Mutations in a minibinder against a Fusobacterium Crp/Fnr regulator

The target was a Crp/Fnr family transcriptional regulator from Fusobacterium, possibly one domain of it.

Target sequence: MIKKEDRIYFEKLFPFWEKLTHQEKNYFIINSRTMTFTKGVDISSSPECFGLTIIKNGKIRVFLTSKEGKELSLFFLETMDIGVLTAQCIYPKLQVSINLHTEEVTEVIVMNPEAFSLMRKRNSEVSDFNMDLIYTRFSEIIEQMETALFVPLSVRLIRYLLKQEKKELIITQEEIARHLGSAREVITRNLKLLQNAGCLQVSRGKIQILSEEKLKTMLD

Starting minibinder: MRVLYVLRSDRDRRGNALYLRIEELDDGDRSYRFRFFFNGEEFTVDEDEALEVLIFLLAKAFFRNQ

Predicted complex (target, then binder):
């Protein structure tokens, strides 16, 4: 059961909230709980799935790992985002896993998946919301995978750097390689090209963006 | 039935093509299933499994091309 002060997240994030009966609202409240994770925690698929998950504060990286240990970031769940990922393993033929990693201190509200499924079946507003969430996540995942499969790494690296919206990035080249599904050596080579073009400065564990405008022109 | 997505690509440098089609099947009474066509295979799953199946199929395509 969630605390009264956390109820505001349902009101803000659920477009159907004010249309629920008192009994329905109480059902969401009773079947939800809060959890807090420190930075750098791997919330593996091992505990049962987090059905409906609200990010109160923080950031979770959703990423894939291959059997050989290669990583690809799919998307992030950030403050006020809603995720529905069952931490279910797997069709037996697949050789990858879905991983959740906290990028900062992260507080979440999670609803029991069976409880959410029951509410979807009984209430059309909840069902419509769930379908809209599925459509949105389909689009995001497909877009990310199309980019990863078909867009050149040099373009993906520039887009990644611009998306951070910071002049100084405290990040290692190995971390960037994991985010982009690439080898560290390839990232190093591409960063050197951008540095030589005057777009950024690379130093130990840090990247200083010198000109976002030059980075943007490199995408043409 | 509604077609939600079609993703079709030519071969990459390793000769792997990608085909993904997603159909939504409305079973009535707010019950939905999704049918995935992925490189010659077909899967039908309910809405609770749909996102995870999509993620795993695309991951299989991506890591095979590494």
């Amino acid at each position: 059961m969630i605390k009264k002060e956390d109820r505001i997240y349902f009101e803000k994030l659920f477009p159907f909230w004010e249309k629920l009966t008192h009994q329905e609202k109480n059902y969401f409240i009773i079947n939800s709980r809060t959890m807090t994770f420190t930075k750098g925690v791997d919330i593996s698929s091992s505990p049962e799935c987090f059905g409906l998950t609200i990010i109160k504060n923080g950031k979770i990286r959703v990423f894939l790992t291959s059997k050989e240990g290669k990583e690809l970031s799919l998307f992030f769940l950030e403050t006020m985002d809603i995720g529905v990922l069952t931490a279910q393993c797997i069709y037996p033929k697949l050789q990858v896993s879905i991983n959740l990693h906290t990028e900062e201190v992260t507080e979440v509200i999670v609803m029991n998946p069976e409880a959410f499924s029951l509410m979807r079946k009984r209430n059309s507003e909840v069902s419509d919301f769930n379908m809209d969430l599925i459509y949105t996540r389909f689009s995001e995942i497909i877009e990310q995978m199309e980019t990863a499969l078909f867009v050149p790494l040099s373009v993906r690296l520039i887009r990644y750097l611009l998306k951070q919206e910071k002049k100084e990035l405290i990040i290692t080249q190995e971390e960037i390689a994991r985010h982009l599904g690439s080898a560290r050596e390839v990232i190093t080579r591409n960063l050197k090209l951008l540095q030589n073009a005057g777009c950024l400065q690379v130093s130990r564990g840090k990247i200083q963006i010198l000109s976002e405008e030059k980075l943007k022109t490199m995408l043409d | 039935m509604r077609v939600l997505y079609v993703l079709r690509s030519d071969r990459d440098r390793r000769g792997n093509a990608l085909y993904l089609r997603i159909e939504e099947l409305d079973d009535g009474d707010r019950s939905y299933r999704f049918r995935f066509f992925f490189n010659g295979e077909e899967f039908t799953v309910d809405e609770d499994e749909a996102l995870e199946v999509l993620i795993f199929l695309l991951a299989k395509a991506f890591f095979r091309n590494q």

All structures and outcomes here are computed predictions, with no measured affinities behind them.

Trial 1 made F56M in the binder's helix, where Phe56 lay against target Leu94, Val96, Ser97 and Ile98. It substantially underperformed the reference, the best design so far, in silico. Methionine retained only Leu94, and the binder shifted, loosening its first strand from target Tyr135 and Phe138. That wider rearrangement may explain the cost.

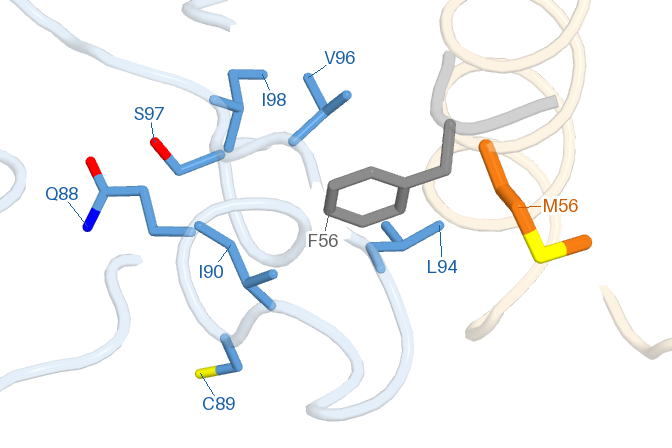
F56M beside target Leu94, Val96 and Ile98, with the old side chain gray, the new one orange and target residues blue. In every panel, a dashed line is a polar contact in that particular model; some don't hold up in repeat predictions, and the text doesn't count them.

Trial 2 introduced V45N in the fourth strand, where valine only grazed target Tyr91. This was computed to be strongly unfavorable, and no reliable binding arrangement emerged. So marginal a contact hardly explains it; asparagine, a poorer strand former, may have unsettled the binder's sheet.

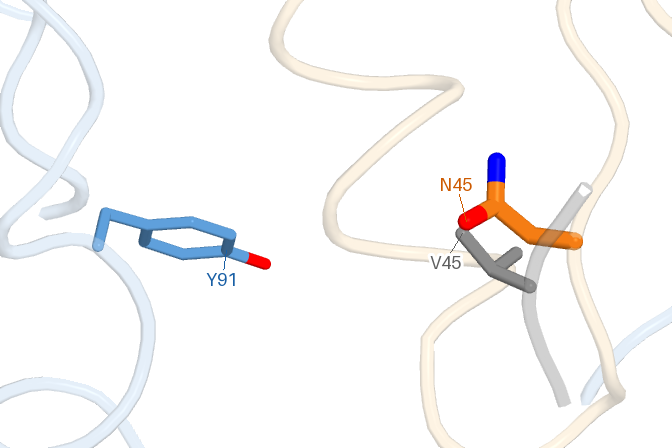
V45N near target Tyr91.

Trial 3 combined Y32E, A61F and F62L. Binder Tyr32 rested on target Met131, Ala61 brushed Leu149, and Phe62 sat among Leu72, Met145, Ala148, Leu149 and Gly181. The modelled interface deteriorated severely, leaving the binder's placement uncertain. Removing two aromatic rings from nonpolar surfaces was a plausible cause, but no mutation could be singled out.

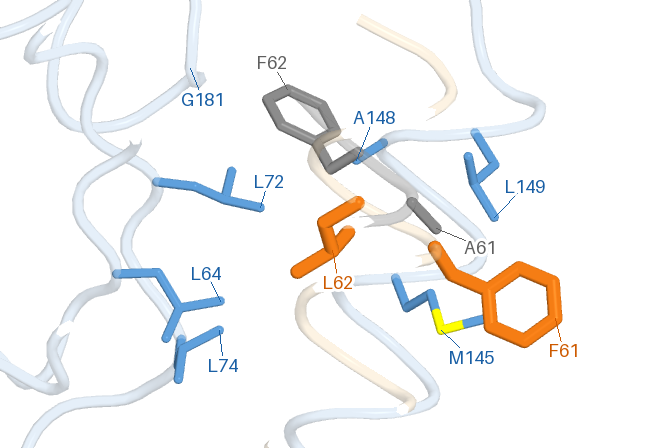
F62L and A61F with target Leu72, Met145, Ala148 and Leu149.

Trial 4 tested S9F in the first strand, where serine touched target Phe150. It was predicted to be highly damaging. The new ring met target Glu146 instead, and binder Arg2 and Leu4 lost their hold on target Tyr135, suggesting that the added bulk displaced the strand.

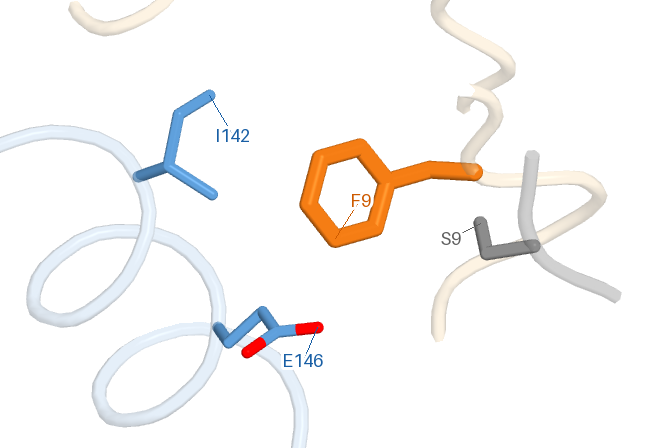
S9F near target Ile142 and Glu146, with the old binder laid onto the new pose.

In trial 5, A50E replaced a helix alanine that leaned on target Phe138. The variant underperformed badly in silico and could not be placed with confidence. A carboxylate probably had neither room nor a polar partner against that ring.

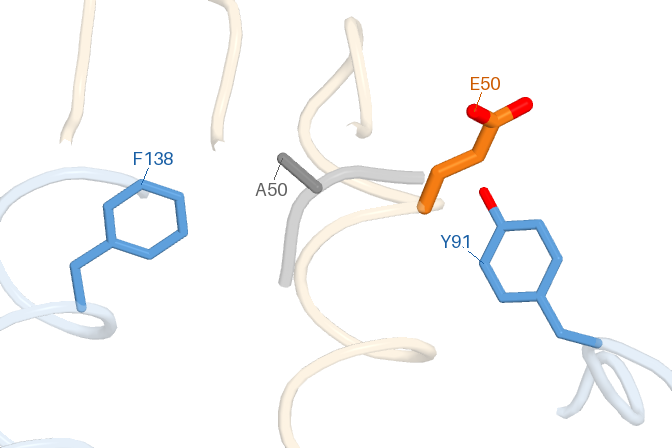
A50E with target Tyr91 and Phe138, the variant laid onto the earlier design's pose.

Trial 6 made Y5W at a first-strand tyrosine touching target Ile142. The mutation was predicted to be tolerated, with no clear gain. Tryptophan kept Ile142 and also reached target Tyr135, Phe138 and Ser139, yet the broader contact did not justify keeping it.

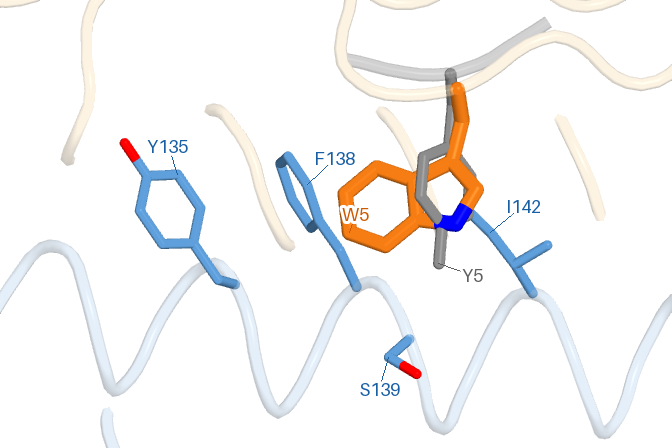
Y5W against target Tyr135, Phe138, Ser139 and Ile142.

Trial 7 brought together Y32W, L54F and Q66Y. Binder Tyr32 contacted target Met131, Leu54 nestled against Phe138, Ile141 and Ile142, and Gln66 skimmed Lys70 and Gly181. The set was computed to be unfavorable. Trp32 and Phe54 kept the old partners and Tyr66 lay on target Lys70, but binder Ile22 and Ala50 left target Phe138. The bulkier rings may have crowded their neighbors.

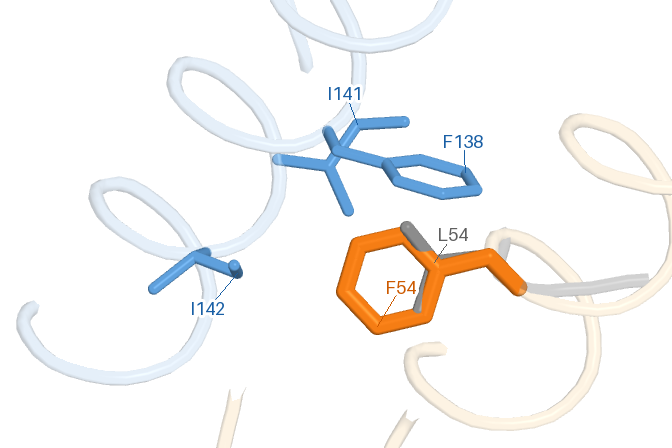
L54F against target Phe138, Ile141 and Ile142.

Trial 8 applied L18K, E47R and A59G. Binder Leu18 touched target Phe150, Glu47 formed a salt bridge with Arg120 and a hydrogen bond to Asn130, and Ala59 met Leu64 and Val96. The combination was predicted to be severely damaging, with no dependable pose. Repulsion between the new arginine and target Arg120 was a reasonable suspect, though it was not tested alone.

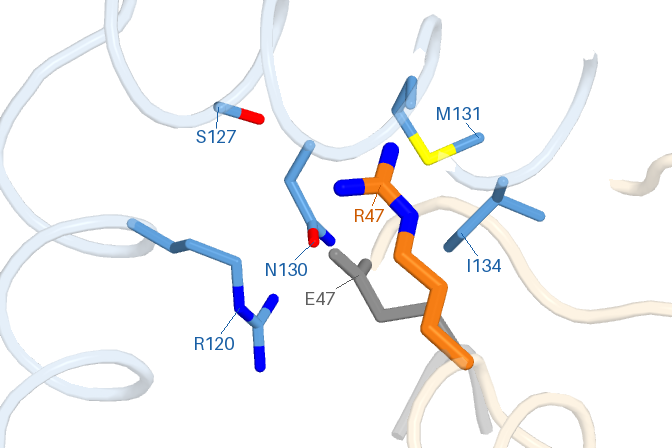
E47R near target Arg120 and Asn130, the variant laid onto the earlier design's pose.

Trial 9 combined D12L, R30N and F56Q. The binder's loop residue Asp12 had no consistent partner, Arg30 lay along target Ser124 and Ser127, and Phe56 covered Leu94 and Val96 through Ile98. The modelled interface improved, and this became the reference. Leu12 reached target Leu149 and Phe150, Asn30 hydrogen-bonded to the Lys121 backbone, and Gln56 retained Leu94 and Ile98. The new nonpolar and backbone contacts may both have helped, but credit could not be divided. An aromatic ring at position 56 was evidently dispensable in this setting.

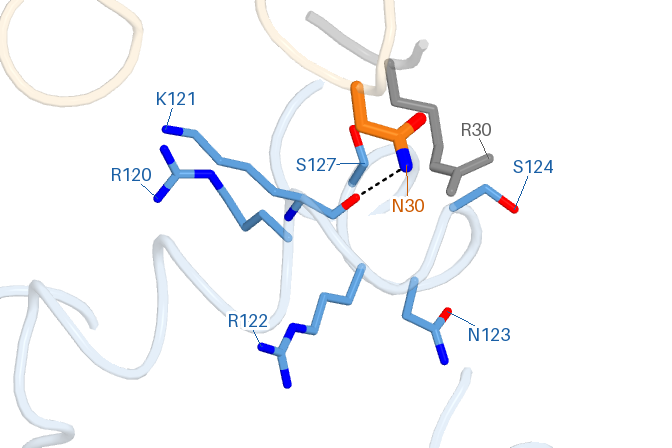
R30N beside target Lys121, Ser124 and Ser127.

Trial 10 tried V53F, at a helix valine resting on target Tyr91. It underperformed the new reference in silico. Phenylalanine found no lasting partner and the binder moved, breaking the hydrogen bond from its Glu47 to target Asn130. The ring was probably too large for valine's place.

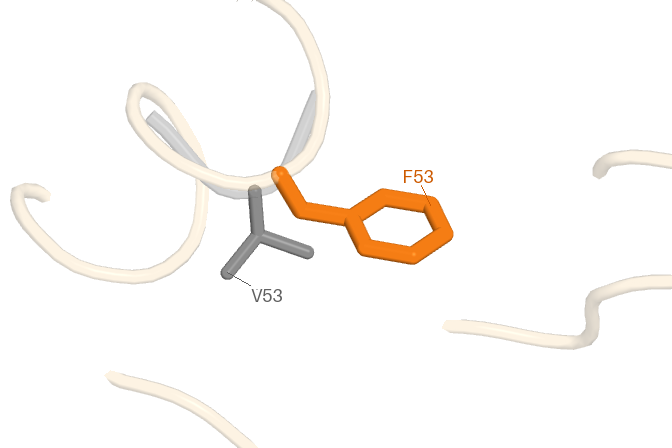
V53F, with the old binder laid onto the new pose and no target residue close enough to draw.

Trial 11 made A59G alone, removing the methyl group that faced target Leu64 and Val96. This was predicted to be advantageous and was carried into the reference. Glycine scarcely met those residues, but binder Gln56 gained a hydrogen bond to the target's Val96 backbone, Asn30 gained one to Ser124, and Glu49 reached Ile90. Although glycine usually destabilizes helices, here it may have allowed closer seating. This also suggested that the other mutations drove the loss in trial 8.

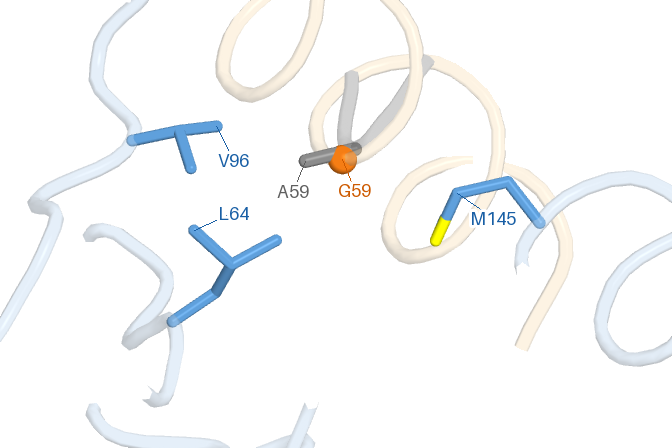
A59G opposite target Leu64, Val96 and Met145.

Trial 12 introduced E52N, where the helix glutamate touched target Ile98. The change was computed to be roughly neutral and was not kept. Asparagine preserved that contact and hydrogen-bonded to target Thr86, including its backbone, perhaps merely replacing bonds otherwise made with water.

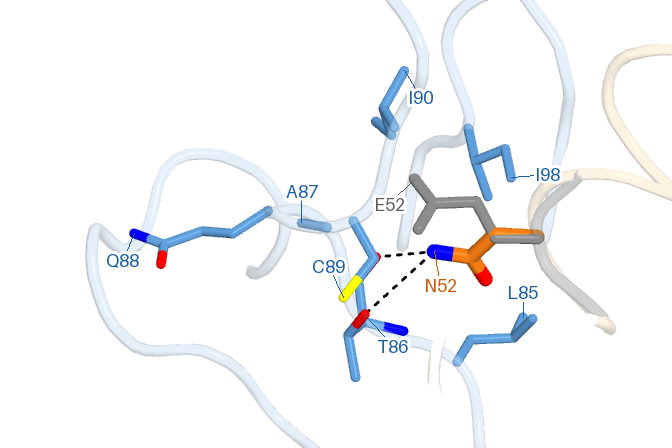
E52N near target Thr86 and Ile98.

In trial 13, Q56K replaced the glutamine that touched target Leu94 and Ile98 and bonded to the Val96 backbone. It performed about as well as the reference in silico, so glutamine stayed. Lysine kept both nonpolar contacts and bonded to the target's Gln88 backbone instead, apparently an even exchange.

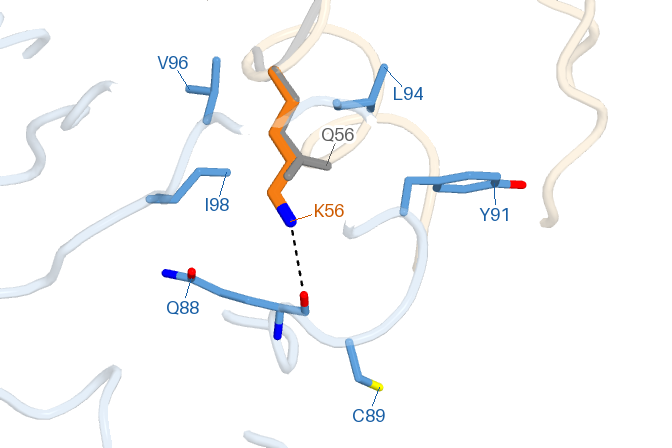
Q56K among target Gln88, Leu94, Val96 and Ile98.

Trial 14 grouped E24L, L57M and F62N. Binder Glu24 hydrogen-bonded to target Tyr135, Leu57 touched Leu94, and Phe62 contacted Leu72, Met145, Ala148 and Gly181. The modelled interface deteriorated sharply. Leu24 met target Met131 instead of Tyr135, Met57 stayed on Leu94, and Asn62 reached only Leu72 and Leu149. The lost hydrogen bond and a small amide in a greasy site were both plausible causes.

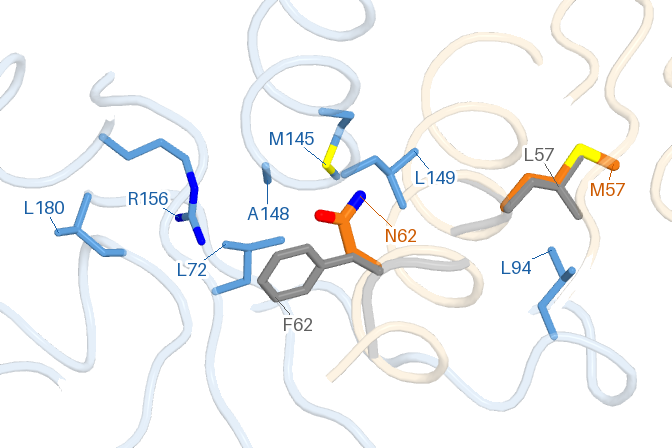
F62N and L57M with target Leu72, Leu94, Met145 and Leu149.

Trial 15 combined G59Q, F62L and Q66N. Binder Gly59 lay just off target Leu64, Val96 and Met145, Phe62 occupied its site between Leu72 and Ala148, and Gln66 grazed Lys70 and Gly181. Together they were computed to be unfavorable. Gln59 touched target Leu64 and bonded to the Thr65 backbone, but Leu62 held only Ala148 and Leu149, and Asn66 had no stable partner. Added bulk at 59 or thinner packing at 62 could have been responsible.

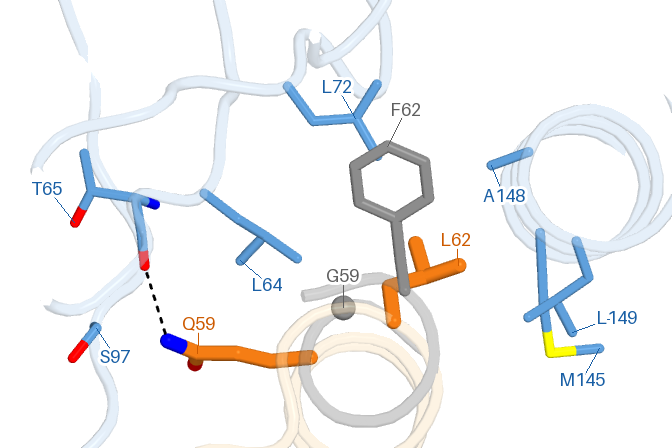
F62L and G59Q with target Leu64, Thr65, Ala148 and Leu149.

The best design was that of trial 11, carrying D12L, R30N, F56Q and A59G. It far outperformed the start in silico, with a confidently predicted interface.

Final minibinder: MRVLYVLRSDRLRRGNALYLRIEELDDGDNSYRFRFFFNGEEFTVDEDEALEVLIQLLGKAFFRNQ

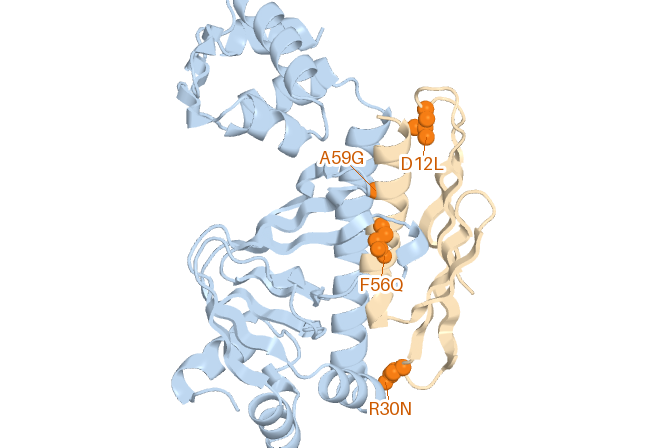
The final complex, with the target pale blue, the binder pale orange and side chains that differ from the start as orange spheres.

Overall, the predictions favored a binder helix with a nonpolar face: Leu51, Leu54 and Leu58 along the target surface from Phe138 to Met145, Ile55 against target Leu64, Leu74 and Ile98, and Phe62 and Phe63 around target Leu72. Every variant replacing Phe62 fared worse, though always alongside other mutations. Binder position 59 did best as glycine, while 56 accepted glutamine or lysine, long side chains able to touch nonpolar residues and bond to backbone.

Around that core, the models favored acidic binder residues at 47 and 48 facing target Arg120, hydrogen bonds from Arg2 and Glu24 to target Tyr135, and, as part of one set, leucine at 12 by target Phe150 and asparagine at 30 by target Lys121. They disfavored phenylalanine at binder positions 9 and 53, glutamate at 50, asparagine at 45 and methionine in place of Phe56. Extra contacts at positions 5 and 52 brought no predicted benefit.